# Swaps in an antibody Fv against a DUF6922 protein

The binder covered a loop and an adjacent helical face of a DUF6922 domain-containing protein from Bacteroidota, a surface that mixed aromatic and aliphatic side chains with charged ones. Every structure and outcome here came from a prediction, and nothing was measured at the bench.

Target sequence: MNTSLALRIEKALGLEEGTLMILQVYHEIREEKRKLSRKIKPDLSKLRPALFWDTSFENIDWVKHKLYVIDRVMQRGNEEEKKLINDFYELQEVSELNSIQ

Starting Fv: VH: DVQLQESGPSLVKPSQTLSLTCSVTGDSITRSGWSWIRKFPGNRLEYMGYVNSSGSIYYNPSLKSRISITRDTSKNQYYLDLNSVTTEDTATYYCANLLDDYWGQGTLVTVSA VL: DIVLTQSPATLSVTPGNSVSLSCRASQSVGRSLHWYQQKSHESPRLLIKYASTLESGIPSRFRGRGRGTRFRLSINSVETEDFGMYFCQQRSDGHPTFGGGTKLEIK

A model of the two together, with the target as the first chain:
Amino acid sequence: MNTSLALRIEKALGLEEGTLMILQVYHEIREEKRKLSRKIKPDLSKLRPALFWDTSFENIDWVKHKLYVIDRVMQRGNEEEKKLINDFYELQEVSELNSIQ
Amino acid sequence: DVQLQESGPSLVKPSQTLSLTCSVTGDSITRSGWSWIRKFPGNRLEYMGYVNSSGSIYYNPSLKSRISITRDTSKNQYYLDLNSVTTEDTATYYCANLLDDYWGQGTLVTVSA
Amino acid sequence: DIVLTQSPATLSVTPGNSVSLSCRASQSVGRSLHWYQQKSHESPRLLIKYASTLESGIPSRFRGRGRGTRFRLSINSVETEDFGMYFCQQRSDGHPTFGGGTKLEIK
Repeated sequence: MNTSLALRIEKALGLEEGTLMILQVYHEIREEKRKLSRKIKPDLSKLRPALFWDTSFENIDWVKHKLYVIDRVMQRGNEEEKKLINDFYELQEVSELNSIQ
Repeated sequence: DVQLQESGPSLVKPSQTLSLTCSVTGDSITRSGWSWIRKFPGNRLEYMGYVNSSGSIYYNPSLKSRISITRDTSKNQYYLDLNSVTTEDTATYYCANLLDDYWGQGTLVTVSA
Repeated sequence: DIVLTQSPATLSVTPGNSVSLSCRASQSVGRSLHWYQQKSHESPRLLIKYASTLESGIPSRFRGRGRGTRFRLSINSVETEDFGMYFCQQRSDGHPTFGGGTKLEIK
């Protein structure tokens, strides 16, 4: 995080100027994207936690693990859970298209 | 990045307990589910069980009387104990997170007199 | 348990040719069928998830198809690095189960 330290390390190791800072920026962007994706959730009160017995229901990354969620709910979910998940991912898809412009 | 590493003895005598540790770095084990899987000589893979984020446990029914999976969240480790082993338990043992596709390197455990 | 039957058990191919591997499930697994590659002394590596979705970092010459009980993995223009074991895995019901594997070897 310290630019002065990064420059000293880069010079000591013979790296091109800015190499460590660019890697640090990409790392920080990835971490921030993870935090944002963890906040995007369906209404958890309408999903039975038992559907997701093999992982952490409270910490599911609903964006990253979309295929896992869809597969589990479409195989074992009731009609309300299926509708909830279909609606959730259709809404997320529209939101992602609007942000890409 | 998340990394998994199995550790434990490579040789166990019949009737003893096989005990392995999976050390996880790069994320907390309380944030996902974690599994044990083994591969026998002859390339047959067997799912053994998991521990999920709440500490809830699942065991493959074929192993249910002999298997124990536990965890230590302060060390970020989870464990496999397999009781009363025989030579048929000789296998490479993997710890894994199937959802995120993280696997340890695997550890060969030979059960031999 | 859901039994996965892979065929053929061994497939000999000259690099550059294309191949197709089969996995049959004893009951429907929907799309919850995954393909792994395992080379000697390595951990399994996920290639295809949910029947047809290519895992990040996997070359596009790998392609998965199927649903229900019949699945195929295709490798277009096999490269020397592709030789090894291939396993299908289901996560549909009960605990995960694996097929017996197909060995892809140089002809």

H: and L: mark the binder's heavy and light chains, and target residues have no prefix. Numbering is sequential along each chain.

Initially, H:Y50 and H:N52 hydrogen-bonded to the loop backbone at W53, while H:L99 lay against T55, H65 and Y68. L:Y50 covered L67, Y68 and D71 on the helix. Salt bridges joined H:D100 to K64 and L:D93 to R76.

## Step 1: H:N52→L and L:G30→S

With H:N52→L and L:G30→S, the design outperformed the start in silico and became the running best. In CDR-H2, leucine gave up asparagine's hydrogen bond to W53 but rested against D54 as well as T55. In CDR-L1, serine reached Q75, where glycine had made no steady contact. Elsewhere, H:T30 gained a backbone hydrogen bond to N59, H:D100 packed against H65, and L:K49 met L67. Broader packing plausibly outweighed the lost bond, though neither swap was tested alone.

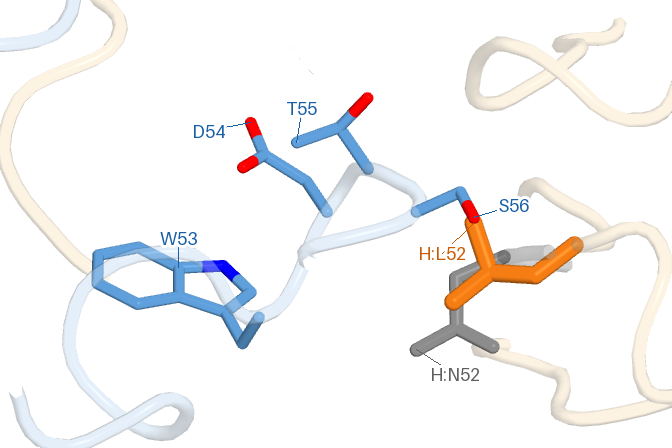
H:N52→L beside W53, D54, T55 and S56, with the old side chain gray, the new one orange and target residues blue. Only one of the repeated predictions is pictured each time, with dashes for its possible hydrogen bonds; only those that persist from model to model count as bonds in the text.

## Step 2: H:R31→N and L:H95→P

Pairing H:R31→N with L:H95→P was predicted to be highly deleterious. H:R31 in CDR-H1 had pressed against the similarly charged R38, while L:H95 in CDR-L3 had no stable target contact. The variant could not be placed reliably. Proline restricts the backbone and may have distorted CDR-L3.

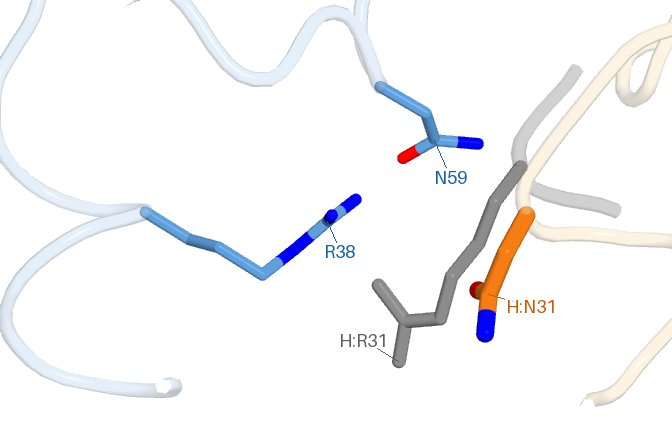
H:R31→N with R38 and N59.

## Step 3: H:R31→N and L:R31→V

H:R31→N, this time with L:R31→V, came out behind in the prediction. The asparagine removed the close approach to R38 and only grazed N59. In CDR-L1, arginine had brushed D71, and valine brushed D71 and I100. Losing a positive charge near acidic D71 may have hurt, but such faint contacts settled little.

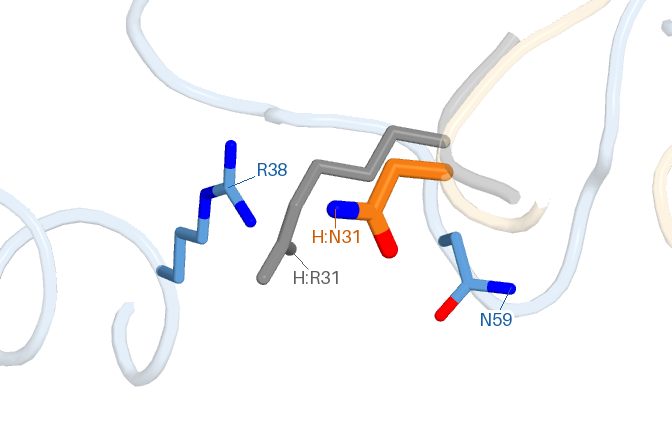
H:R31→N near R38 and N59.

## Step 4: H:L52→Q and L:R91→D

The variant carrying H:L52→Q and L:R91→D underperformed badly in silico. Glutamine put a polar amide where leucine had packed against D54 and T55, and aspartate reversed the charge of a CDR-L3 residue at the edge of contact with R72. An acid might seem a good neighbor for R72, but no dependable complex emerged to support that pairing.

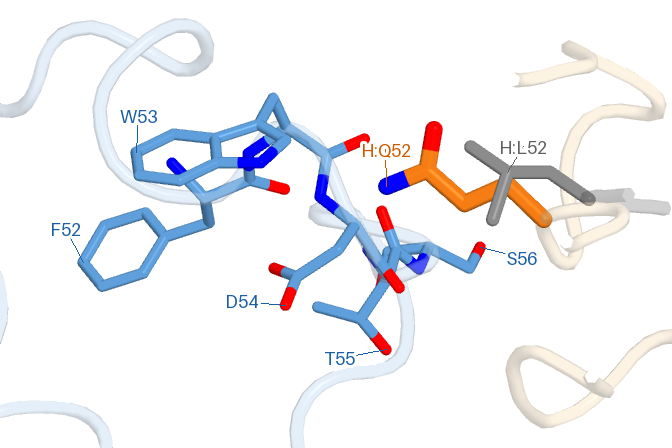
H:L52→Q laid onto the earlier design's pose, beside F52 through S56.

## Step 5: H:Y102→I and L:Y50→I

Together, H:Y102→I and L:Y50→I were expected to reduce affinity sharply. H:Y102 in CDR-H3 had only skimmed K64, whereas L:Y50 in CDR-L2 had spanned L67, Y68 and D71. The new arrangement was uncertain. Losing the broad ring over the helix seemed the likelier cause, since isoleucine offers no flat face.

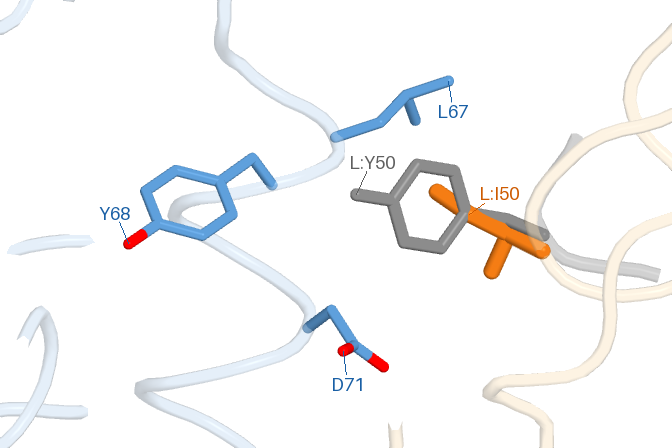
L:Y50→I laid onto the earlier design's pose, with L67, Y68 and D71.

## Step 6: L:R91→K and L:D93→N

L:R91→K and L:D93→N, both in CDR-L3, were predicted to be very harmful. Lysine kept the charge near R72 but lacked arginine's planar hydrogen-bonding group, and asparagine removed the charge that had paired with R76. Without a trustworthy pose, a lost salt bridge could not be distinguished from a disturbed loop.

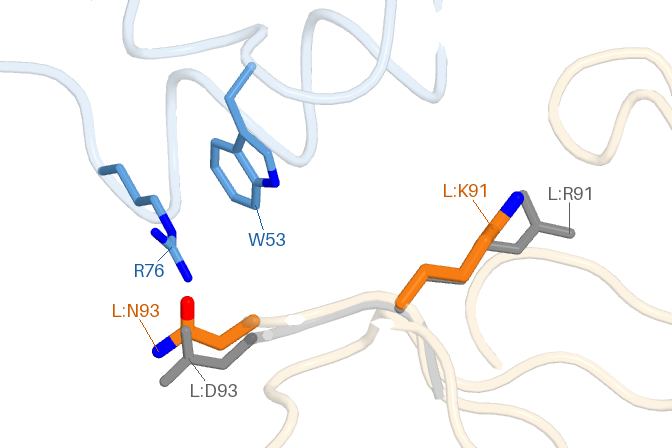
L:D93→N and L:R91→K with W53 and R76.

## Step 7: H:R31→N and H:I57→T

Combining H:R31→N with H:I57→T was predicted to be beneficial, and both swaps joined those from step 1 in the running best. Asparagine replaced the close approach of two positive charges with light contacts to R38, T55, S56 and N59. Neither residue at H:57 in CDR-H2 steadily touched the target, and H:D100 lost its packing against H65.

Relief of repulsion was a reasonable explanation, although threonine could have acted indirectly. The result also suggested that the light-chain swaps drove the setbacks in steps 2 and 3.

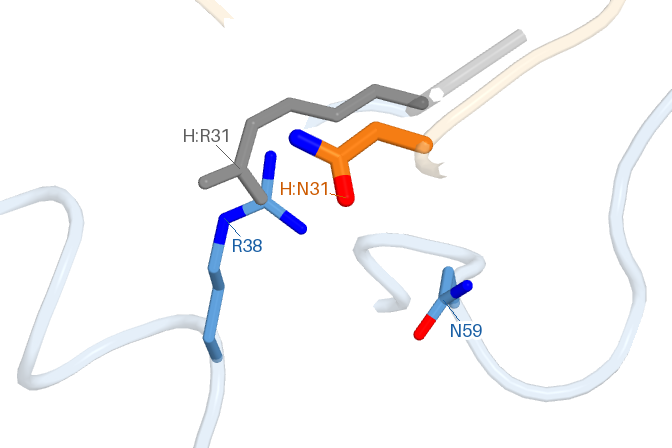
H:R31→N alongside R38 and N59.

## Step 8: H:L99→T and H:D100→E

The CDR-H3 swaps H:L99→T and H:D100→E came out far behind in the prediction. Leucine had lain against H65 and Y68, while aspartate had formed a salt bridge with K64 and a hydrogen bond to H65. Threonine offered less nonpolar surface, and glutamate kept the charge at a longer reach. Either could have spoiled a close fit, but the variant's placement was too uncertain to tell.

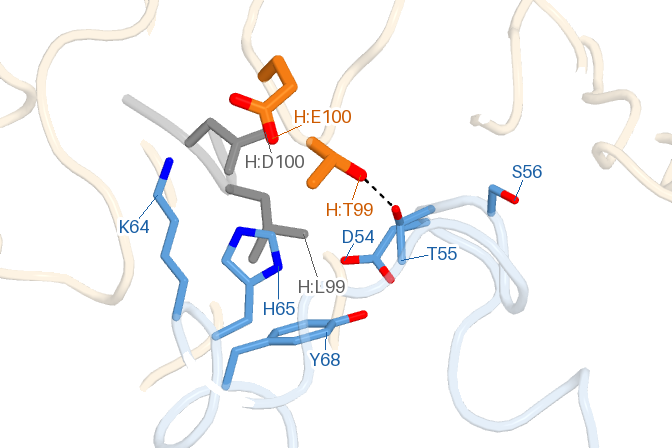
H:L99→T and H:D100→E among D54, T55, S56, K64, H65 and Y68.

## Step 9: H:D101→N and L:G94→N

H:D101→N with L:G94→N was expected to enhance affinity, and this design became the running best. In CDR-L3, L:N94 packed against W53, where glycine had made no lasting contact. H:101 in CDR-H3 had no steady target contact before or after. Covering the tryptophan may have helped, as may removing a negative charge. The L:D93 salt bridge to R76 disappeared, so it was apparently dispensable here.

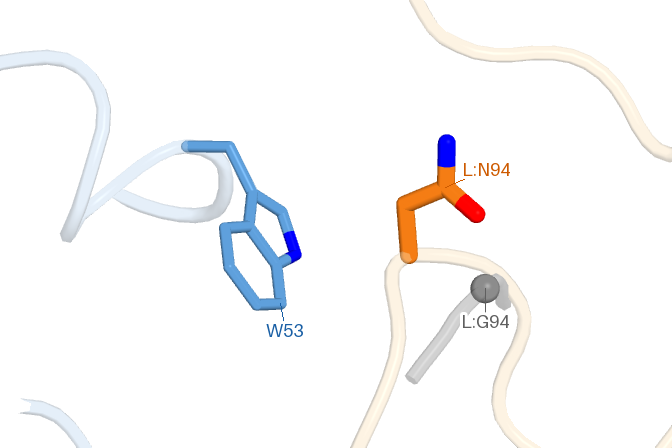
L:G94→N beside W53, with the old binder laid onto the new pose.

## Step 10: L:R31→K and L:Y50→D

Introducing L:R31→K and L:Y50→D was predicted to be strongly deleterious. Lysine preserved the charge of a residue that had lightly touched D71, S99 and I100. Aspartate replaced the ring over L67 and Y68 with a small acid near D71. Lost packing and repulsion were both plausible, though no reliable pose showed either.

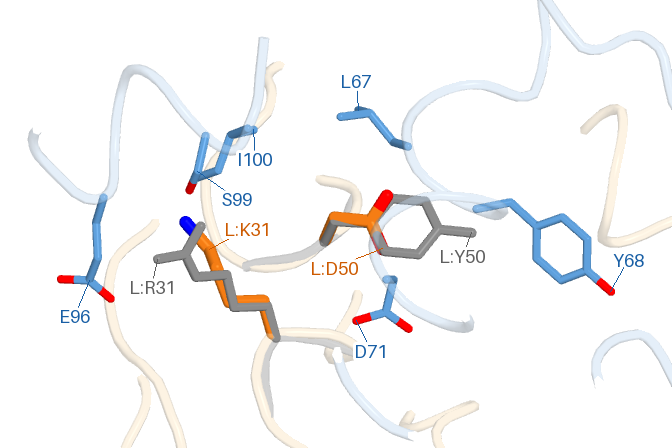
L:R31→K and L:Y50→D laid onto the earlier design's pose, with L67, Y68, D71, E96, S99 and I100.

## Step 11: H:L52→H and L:Y50→V

H:L52→H plus L:Y50→V underperformed the running best by a wide margin in silico. Histidine put a polar ring where leucine had met D54 and T55, and valine was probably too short to cover the helix as tyrosine had. The binding geometry was unresolved, leaving both swaps suspect.

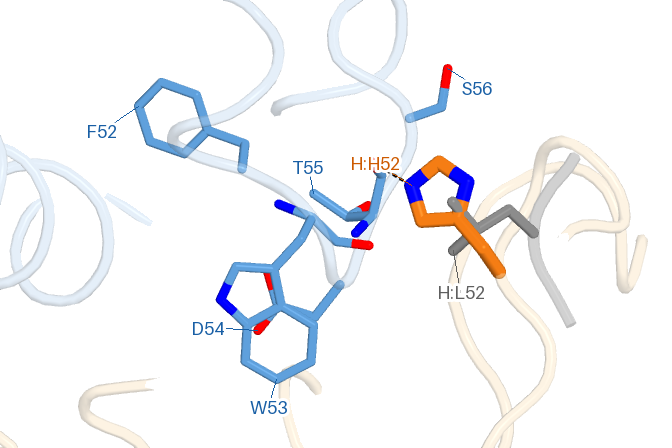
H:L52→H beside F52 through S56.

## Step 12: H:G33→S and L:S92→D

The prediction put H:G33→S with L:S92→D far behind. In CDR-H1, serine hydrogen-bonded to the D54 backbone, where glycine had only grazed D54 and T55. In CDR-L3, aspartate kept the backbone bond to R76 and added a salt bridge to it, but lost the bond to Q75 and sat close to acidic D71.

Other contacts formed with S56, Q75 and Q101, while H:Y50 stopped packing against W53 and L:S32 lost its hydrogen bond to D71. Repulsion and these losses may have outweighed the additions.

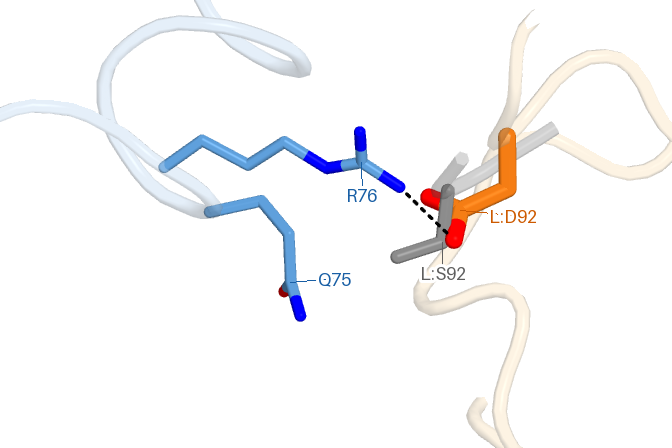
L:S92→D with Q75 and R76.

## Step 13: H:L52→M and L:V29→F

H:L52→M and L:V29→F were jointly predicted to be severely harmful. Methionine lay against W53 instead of D54 and T55, and phenylalanine, like valine, hardly reached Q75. D71 lost its hydrogen bond from L:S32 and gained bonds from L:S30 and the L:R31 backbone, suggesting that the bulky ring had shifted CDR-L1.

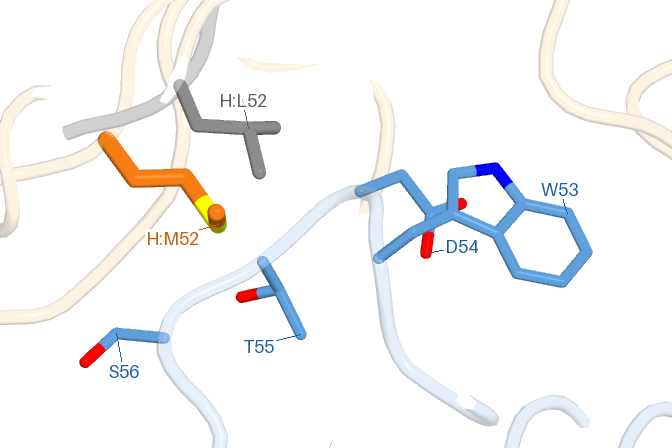
H:L52→M with W53, D54, T55 and S56.

## Step 14: H:S53→N and L:N94→H

The pair H:S53→N and L:N94→H was predicted to be roughly neutral, and the running best stood. In CDR-H2, serine's hydrogen bond to S56 gave way to glancing contacts with S56, E58 and N59. Histidine packed against W53 as asparagine had. Both positions seemed tolerant, unless opposing effects cancelled.

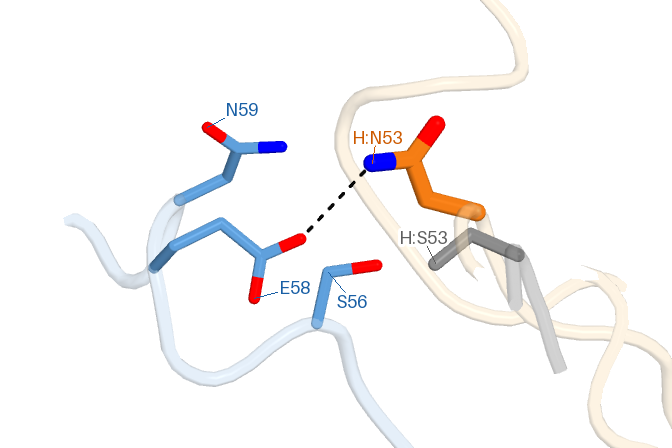
H:S53→N near S56, E58 and N59.

## Step 15: L:Y50→H and L:T53→I

The CDR-L2 swaps L:Y50→H and L:T53→I were expected to reduce affinity greatly. Histidine still covered L67 and Y68 but no longer D71, and the L:S32 hydrogen bond to D71 also vanished. Isoleucine kept threonine's contact with L67. The weakened hold on D71 was the most visible explanation.

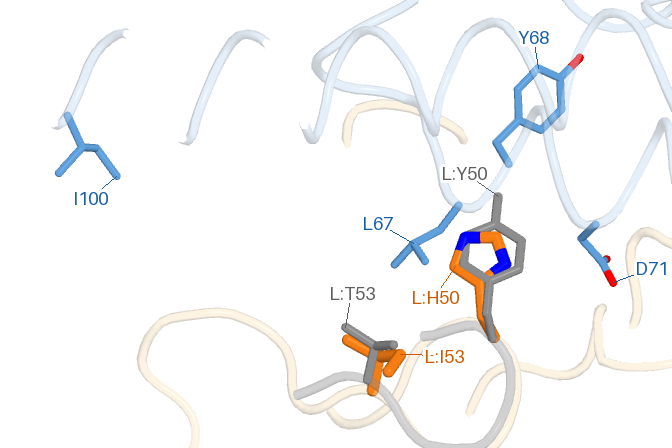
L:Y50→H and L:T53→I with L67, Y68, D71 and I100.

## The resulting design

The step 9 design was best overall, carrying H:R31→N, H:N52→L, H:I57→T, H:D101→N, L:G30→S and L:G94→N. It far outperformed the start in silico, and its interface was predicted with moderate confidence.

Final Fv: VH: DVQLQESGPSLVKPSQTLSLTCSVTGDSITNSGWSWIRKFPGNRLEYMGYVLSSGSTYYNPSLKSRISITRDTSKNQYYLDLNSVTTEDTATYYCANLLDNYWGQGTLVTVSA VL: DIVLTQSPATLSVTPGNSVSLSCRASQSVSRSLHWYQQKSHESPRLLIKYASTLESGIPSRFRGRGRGTRFRLSINSVETEDFGMYFCQQRSDNHPTFGGGTKLEIK

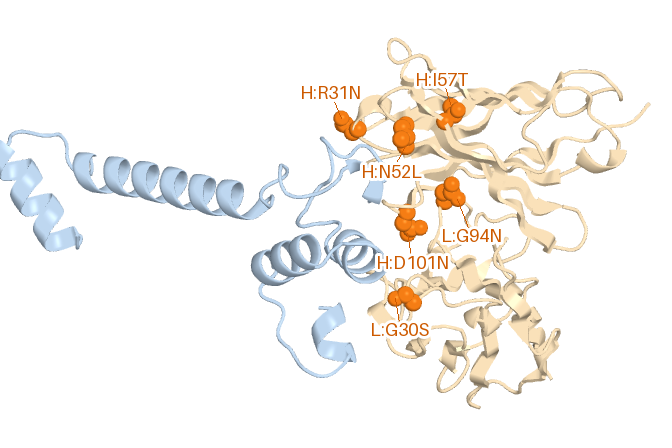
The final complex, with the target pale blue, the binder pale orange and side chains that differ from the start as orange spheres.

## What this target wants from a binder

Because swaps came in pairs, each positional preference remained an inference. On the helical face, the predictions favored tyrosine at L:50 across L67, Y68 and D71, with small neutral hydrogen-bonding residues at L:32 for D71 and L:92 for Q75 and R76. They also favored nonpolar H:L99 against H65 and Y68, and the short acid H:D100 beside K64.

Along the loop, the favored design kept aromatic H:Y50 at W53, leucine at H:52 against D54 and T55, and a neutral residue at H:31 near R38. It also replaced glycines with serine at L:30, reaching Q75, and asparagine at L:94, reaching W53, where histidine appeared acceptable too.

The predictions argued against shrinking L:Y50, trading H:L52 for polar or longer side chains, replacing L:R91, or introducing an acid at L:92, bulk at L:29 or proline at L:95. Every variant seen to lose the bond between L:S32 and D71 fell far behind, even when it gained hydrogen bonds elsewhere.